Mutating a minibinder against bacterial guanylate kinase

The binder covers a surface of guanylate kinase made of helices, strands and loops, where lysines and arginines lie among acidic side chains and a few aromatic and aliphatic ones. The binding effects and structures described here come from computation rather than experiment.

Target sequence: MIEKDKQSNIFIISGPSGVGKDTLMDIVAENNSDIVHIAITATTRKPRSNETNGINHYFYNEIDFKNLIDQKLLIEWAKVYDNFYGVPYSEITENLNINKKVLLRVDVQGAKRLKNIIPHSKFIFINAESEDDLILRLKKRHENSDTDIQNRINQSKSEINEADWFDYIVINYPDKIDKAVEELTKLLGLLK

Starting binder, 64 residues: MIDPYYDDDDPAERYLDRMEDMASRFPPDDPEGNFQYMKKIFGPKVGLSEEEQRAAFDAFIARR

A model of the two together, with the target as the first chain:
């Protein structure tokens, strides 16, 4: 559906939990809001009190979401716990048609599936400097929580093992987020 | 695909993650400027009111 030559303006961003991937993407998109778009996902989850349709997600009931599936309007979708999530084709094609670069925020499994669907897109992995750095970041964020930190650590290690097949790797070094922002911006073709 | 940890996060935890990621970028002598930057970049997406964002930011700075 998406033409091969247009896929080069699609960027698939993945990386382990805790690495600052979302922070980097939000900064880069805000700094370059005239030419960068982060794709907004569709979901059947009900909006939270301060969430806005078309900003956080496109919120649908299950019947309407199933219609999106049946009409093939989602590039990819999955059921996650009790809710459906999907990426609308319109979020990609409409923004490419107005000459924006489109960023997709996905986990490694989503990136693998997108590699089969839009293989000429650019696959970028955001990584920590080391596993120890990542573990420290994860522990600090869950410092006063009963969260099963070992499961989060194990998942992150598994995701890091997948970094090598991505086209590019950006390291978010401790205390150097501006450097990672600059590197991601350059990979989008936006710095000279 | 879709990152389920991102979507399952409580908005307050989401904002705390952003503050932790940005902590080294904030000069300690300009907390208001730091808050306005956080609000500009993350405020529309975080799922908290401005008052909630301010309260969370102030608490974060006080603990550091």

Mutations are always in the binder, and each mutant is compared with the parent, the best design so far.

1. What do R14K, D21P and R25L do to the starting binder? Prediction: A large loss is predicted. Binder position 21 gives up its hydrogen bond to target T23 and its salt bridge to target R141, while positions 14 and 25 lose salt bridges to target E51 and D178. Proline may also strain the second helix, but no single cause is isolated.

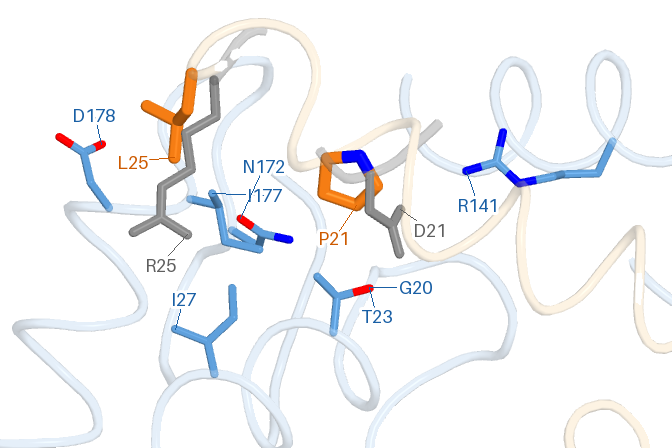
D21P and R25L near target T23, R141, I177 and D178, with old side chains gray, new ones orange and target residues blue. These views use one predicted model apiece and draw its polar contacts as dashes; the text goes by what most predictions agree on, which may be fewer bonds.

2. How does the parent respond to D21Y, S24L and F42L? Prediction: They are predicted to weaken binding greatly. The tyrosine trades the aspartate's contacts for hydrogen bonds to target R137 and the backbone of target G18 to G20. Binder L24 still meets target D175, but L42 loses the phenylalanine's packing against target T23, D26 and I27, which may outweigh the new bonds.

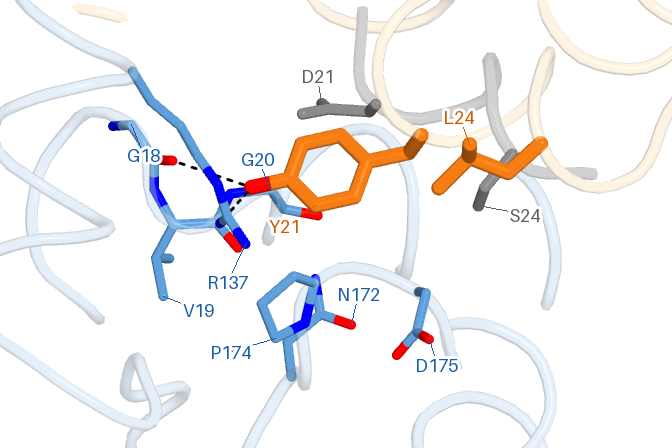
D21Y and S24L with target G18, V19, G20, R137 and D175.

3. What follows from M1N, I41W and F42Y? Prediction: The predicted effect is negative. Binder N1 leaves target E76 and hydrogen-bonds to target D107. In the third helix, W41 keeps only target E30, and Y42 has no lasting contact. The larger rings may fit poorly against the helix bearing target I27.

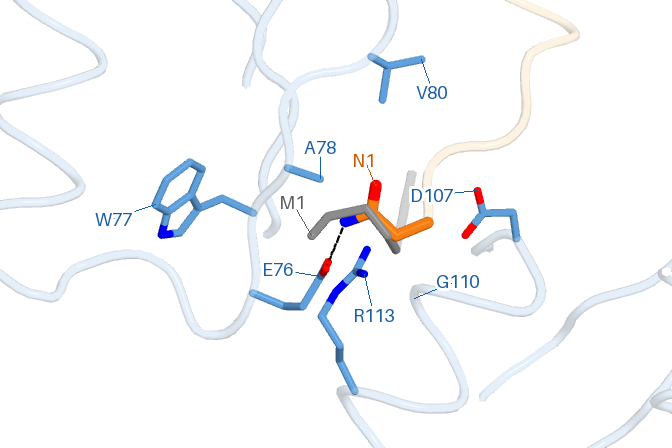
M1N with target E76, A78, V80 and D107.

4. What about D9M, S24P and I41V? Prediction: The set is predicted to be harmless. Binder M9 only grazes target R48, as the aspartate did, and P24 stays against target D175. V41 loses target I27 but holds D26 and E30, suggesting that a smaller branched side chain suffices.

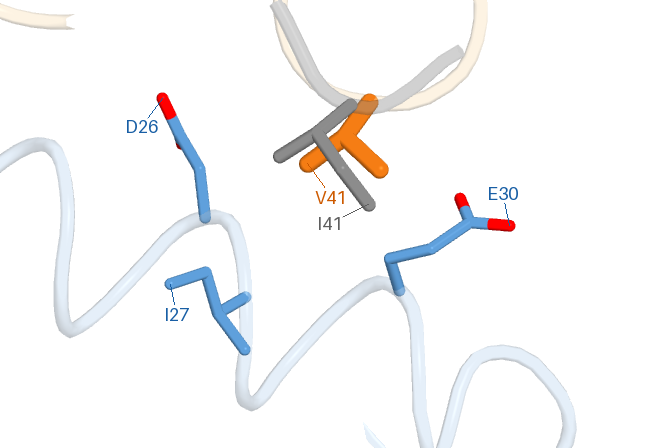
I41V with target D26, I27 and E30.

5. Do Y6R, R25K and E52K alter binding? Prediction: Little change is predicted. Binder position 6 exchanges contacts with target D22 and R105 for a hydrogen bond to target S17, though its new charge sits near target R141 and R152. Binder K25 preserves the salt bridge to target D178, and K52 makes no steady contact.

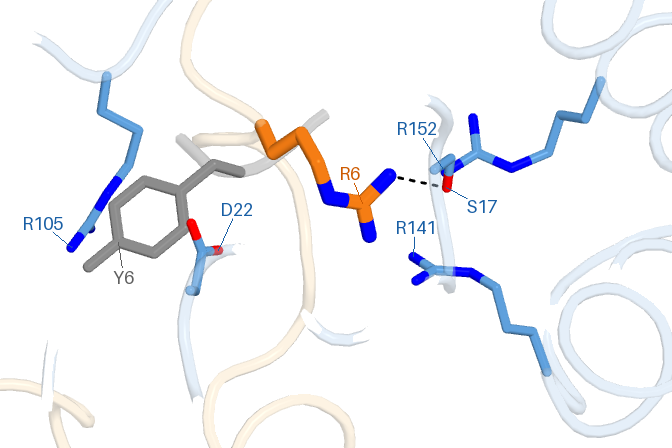
Y6R with target S17, D22, R105, R141 and R152.

6. What happens with Y5D, D8M and Y37K? Prediction: The predicted effect is neutral. Binder D5 replaces the tyrosine's contacts with target R152 and Q155 by a salt bridge to R152. Binder M8 rests on target Y81 as the aspartate did, and position 37 loses only a glancing contact.

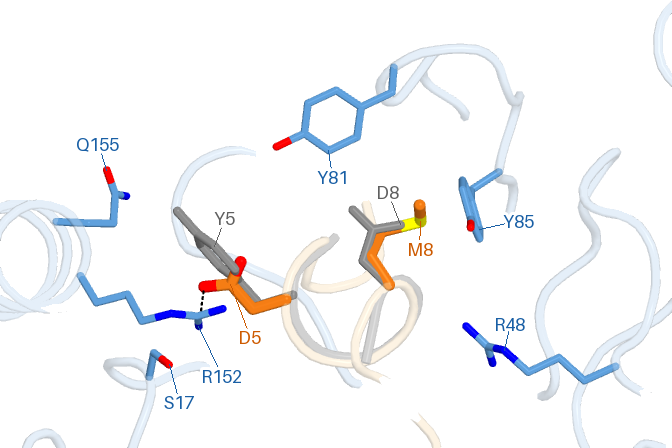
Y5D and D8M with target Y81, R152 and Q155.

7. How do P4I, Y5D and R18H fare? Prediction: They are predicted to be harmless. Binder position 4 moves from target V80 to Y85, and D5 now has no lasting partner, so the tyrosine seems dispensable. Binder H18 loses the arginine's salt bridge to target D26 but hydrogen-bonds to target T23, perhaps an even trade.

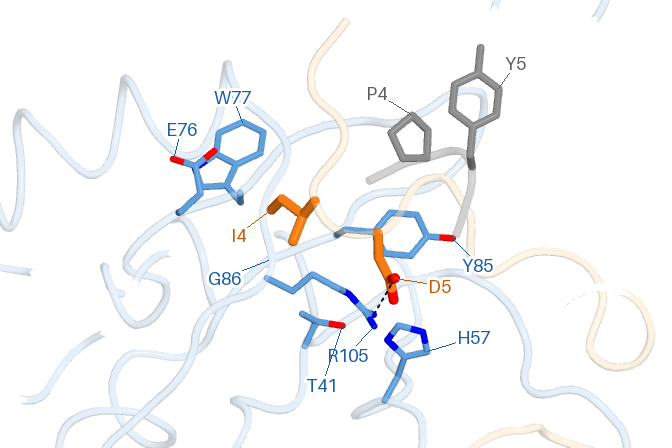
Y5D and P4I with target T41, E76 and Y85, the old binder laid onto the new pose.

8. What is the effect of D7E, R14K and E20D? Prediction: Neither gain nor loss is predicted. The longer binder E7 still meets target H57 and Y85 but loses the salt bridge to target R45. Binder positions 14 and 20 lose theirs to target E51 and K140. The contacts do not explain why this costs so little.

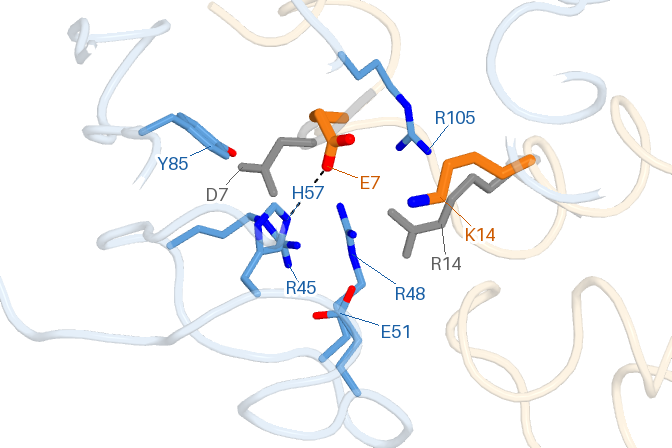
D7E and R14K with target R45, R48, E51, H57 and Y85.

9. Where do I2L, D21I and S49L lead? Prediction: They are predicted to weaken binding. Binder I21 lies against target T23 and I177 but cannot form the aspartate's hydrogen bond or salt bridge. Binder L2 loses faint contacts with target Y85 and D107, while L49 settles against target N50. The lost polar bonds may contribute.

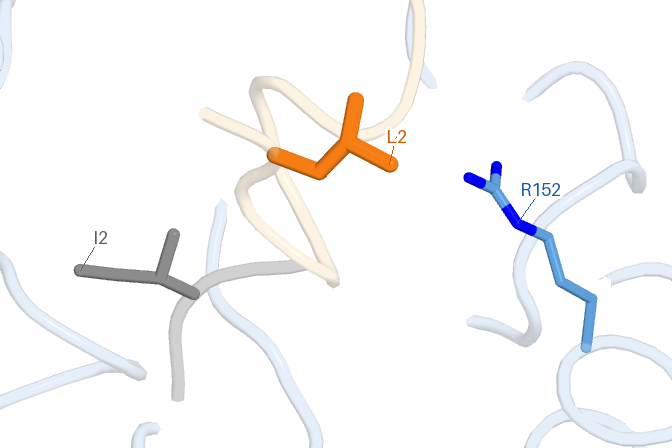
I2L with target R152, the old binder laid onto the new pose.

10. What comes of I2A, Y6E and L48E? Prediction: The combination is predicted to be very harmful. The binder adopts a different pose, with none of these positions in steady contact. Only binder Y6 had firm contacts to lose, with target D22 and R105, but the shift cannot be assigned to one mutation.

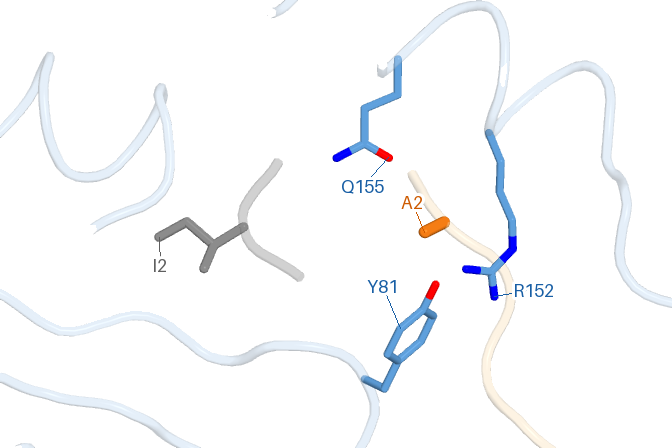
I2A with target Y81, R152 and Q155, the old binder laid onto the new pose.

11. How does binding respond to D9M, R25L and S49T? Prediction: A gain is predicted, and this mutant becomes the parent. Binder L25 keeps its packing against target I177 and D178 without the salt bridge, and leucine plausibly suits the nonpolar I177. Binder M9 and T49 contribute little directly, while M1 and D3 gain hydrogen bonds to target D107 and S17. R25L also appears in mutant 1 and D9M in mutant 4, so context evidently matters.

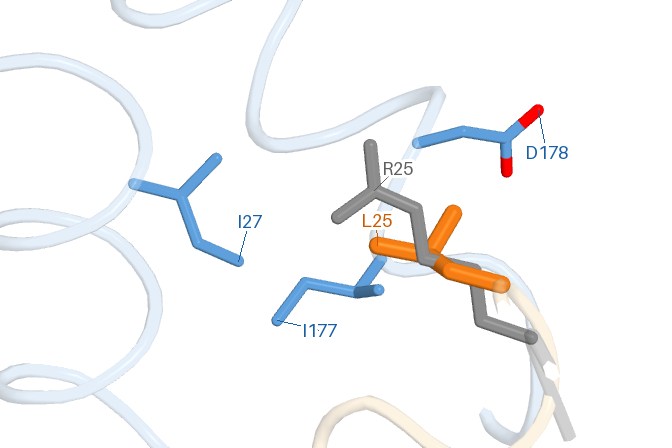
R25L with target I27, I177 and D178.

12. What do D3S, E13K and I41L do to this parent? Prediction: They are predicted to be harmful. Binder S3 loses the aspartate's hydrogen bond to target S17, and K13 loses slight contacts with target R141 and H142. Binder L41 keeps target I27 and E30 but loses D26. Removing acids from a basic surface may be part of the cost.

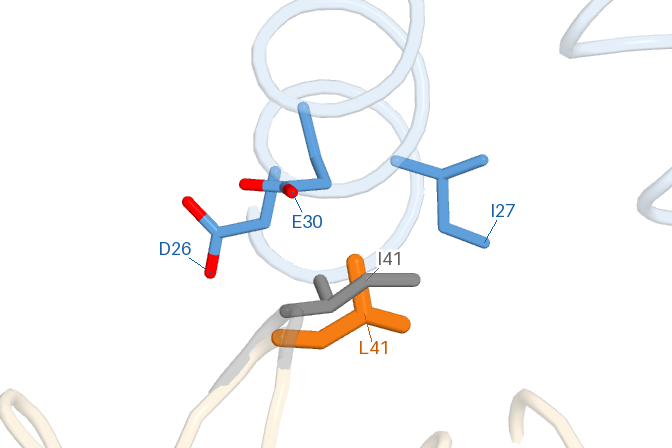
I41L with target D26, I27 and E30.

13. What about Y6E, L16R and Y37F? Prediction: Predicted binding stays about level. Binder E6 replaces packing against target D22 with a nearby like charge, while R16 and F37 make no lasting contact. Its tolerance here suggests that Y6E alone may not explain mutant 10, although the parent differs.

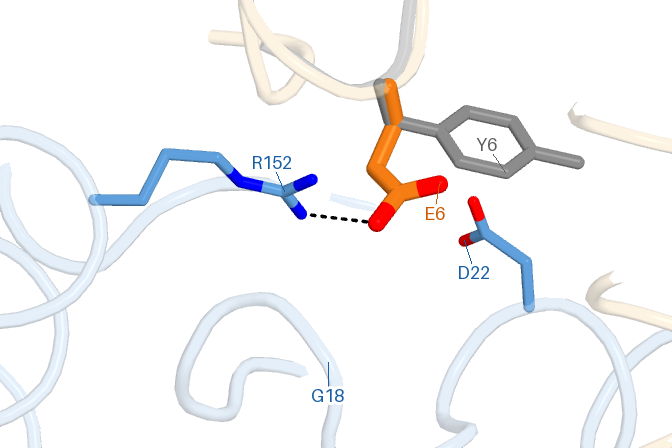
Y6E with target G18, D22 and R152.

14. What results from D8L, R18H and M22A? Prediction: They are predicted to strengthen binding and are carried forward. Binder L8 lies against the ring of target Y81, which the aspartate only brushed. Binder H18 gives up the salt bridge to target D26, but hydrogen-bonds to target T23 and removes a like charge near target R105. The smaller A22 makes only light contact, perhaps letting the helix settle, as binder E20 and D21 gain salt bridges to target R141 and R137. No mutation earns the credit alone.

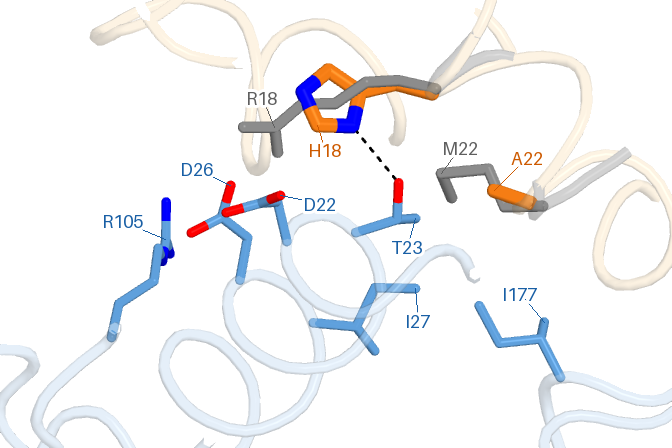
R18H and M22A with target D22, T23, D26, I27 and R105.

15. How do Y5F, I41P and K45R affect this parent? Prediction: The predicted effect is strongly negative. Binder F5 keeps its packing and adds target N151, but R45 loses the lysine's salt bridge to target D26. Binder P41 loses target I27. Since valine tolerates that same loss in mutant 4, distortion of the helix by proline is a likelier contributor.

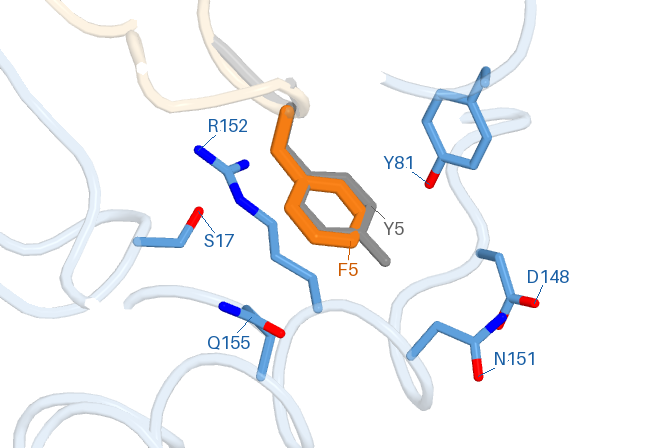
Y5F with target N151, R152 and Q155.

16. What happens with D3Y, D17Y and L48F? Prediction: A large loss is predicted. Binder Y3 rests on target D107, abandoning the aspartate's hydrogen bond to target S17 and salt bridge to target K21. Binder Y17 adds packing against target D22 and R141, while F48 remains peripheral. As in mutant 12, losing acids near basic target residues may be costly.

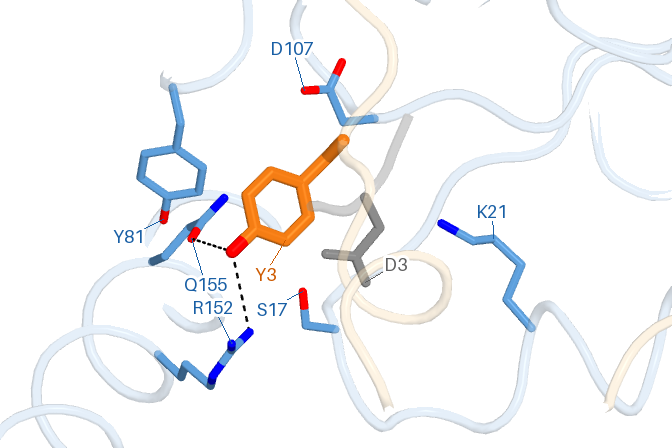
D3Y with target S17, K21 and D107.

17. What do E13Q, E20V and D21F bring? Prediction: They are predicted to be harmless. Binder Q13 loses a hydrogen bond to target S145, and positions 20 and 21 lose their salt bridges. However, binder F21 lies against target V19, G20, T23 and R137, and binder D17 pairs with target R141. These contacts may compensate, so aspartate at 21 does not appear essential.

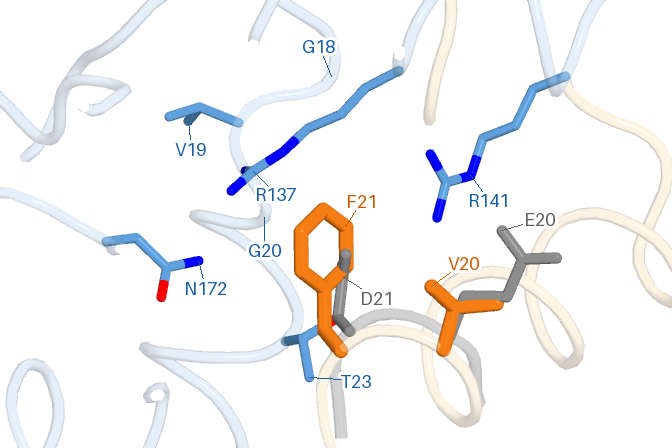
D21F and E20V with target V19, G20, T23, R137 and R141.

The best design is mutant 14, carrying D8L, D9M, R18H, M22A, R25L and S49T. It has a confidently modelled interface and a large predicted gain over the start.

Final binder: MIDPYYDLMDPAERYLDHMEDAASLFPPDDPEGNFQYMKKIFGPKVGLTEEEQRAAFDAFIARR

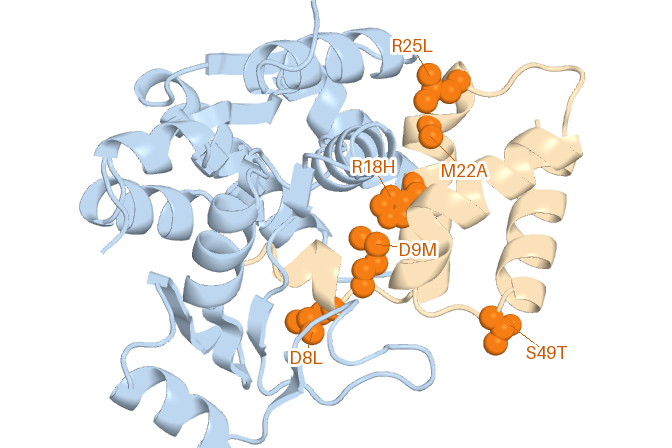
The final complex, with the target pale blue, the binder pale orange and side chains that differ from the start as orange spheres.

Against this target, the predictions favor acids facing the basic residues: binder D3 at target S17 and K21, and binder D21 at target T23, R137 and R141, although phenylalanine can stand in at 21. They favor nonpolar packing by binder L8 on target Y81 and L25 on target I177, with H18 hydrogen-bonding to target T23 and a small residue at 22. Along target D26, I27 and E30, they favor isoleucine or valine at binder position 41, phenylalanine at 42 and lysine at 45. Binder positions 5 and 6 appear more permissive, and position 7 accepts either acid.

The changes to avoid, judging by predicted losses, are proline at binder position 21 or 41, removal of the acid at 3, and replacement of I2, F42 or L48. Every mutant combines several mutations, so these preferences remain inferences.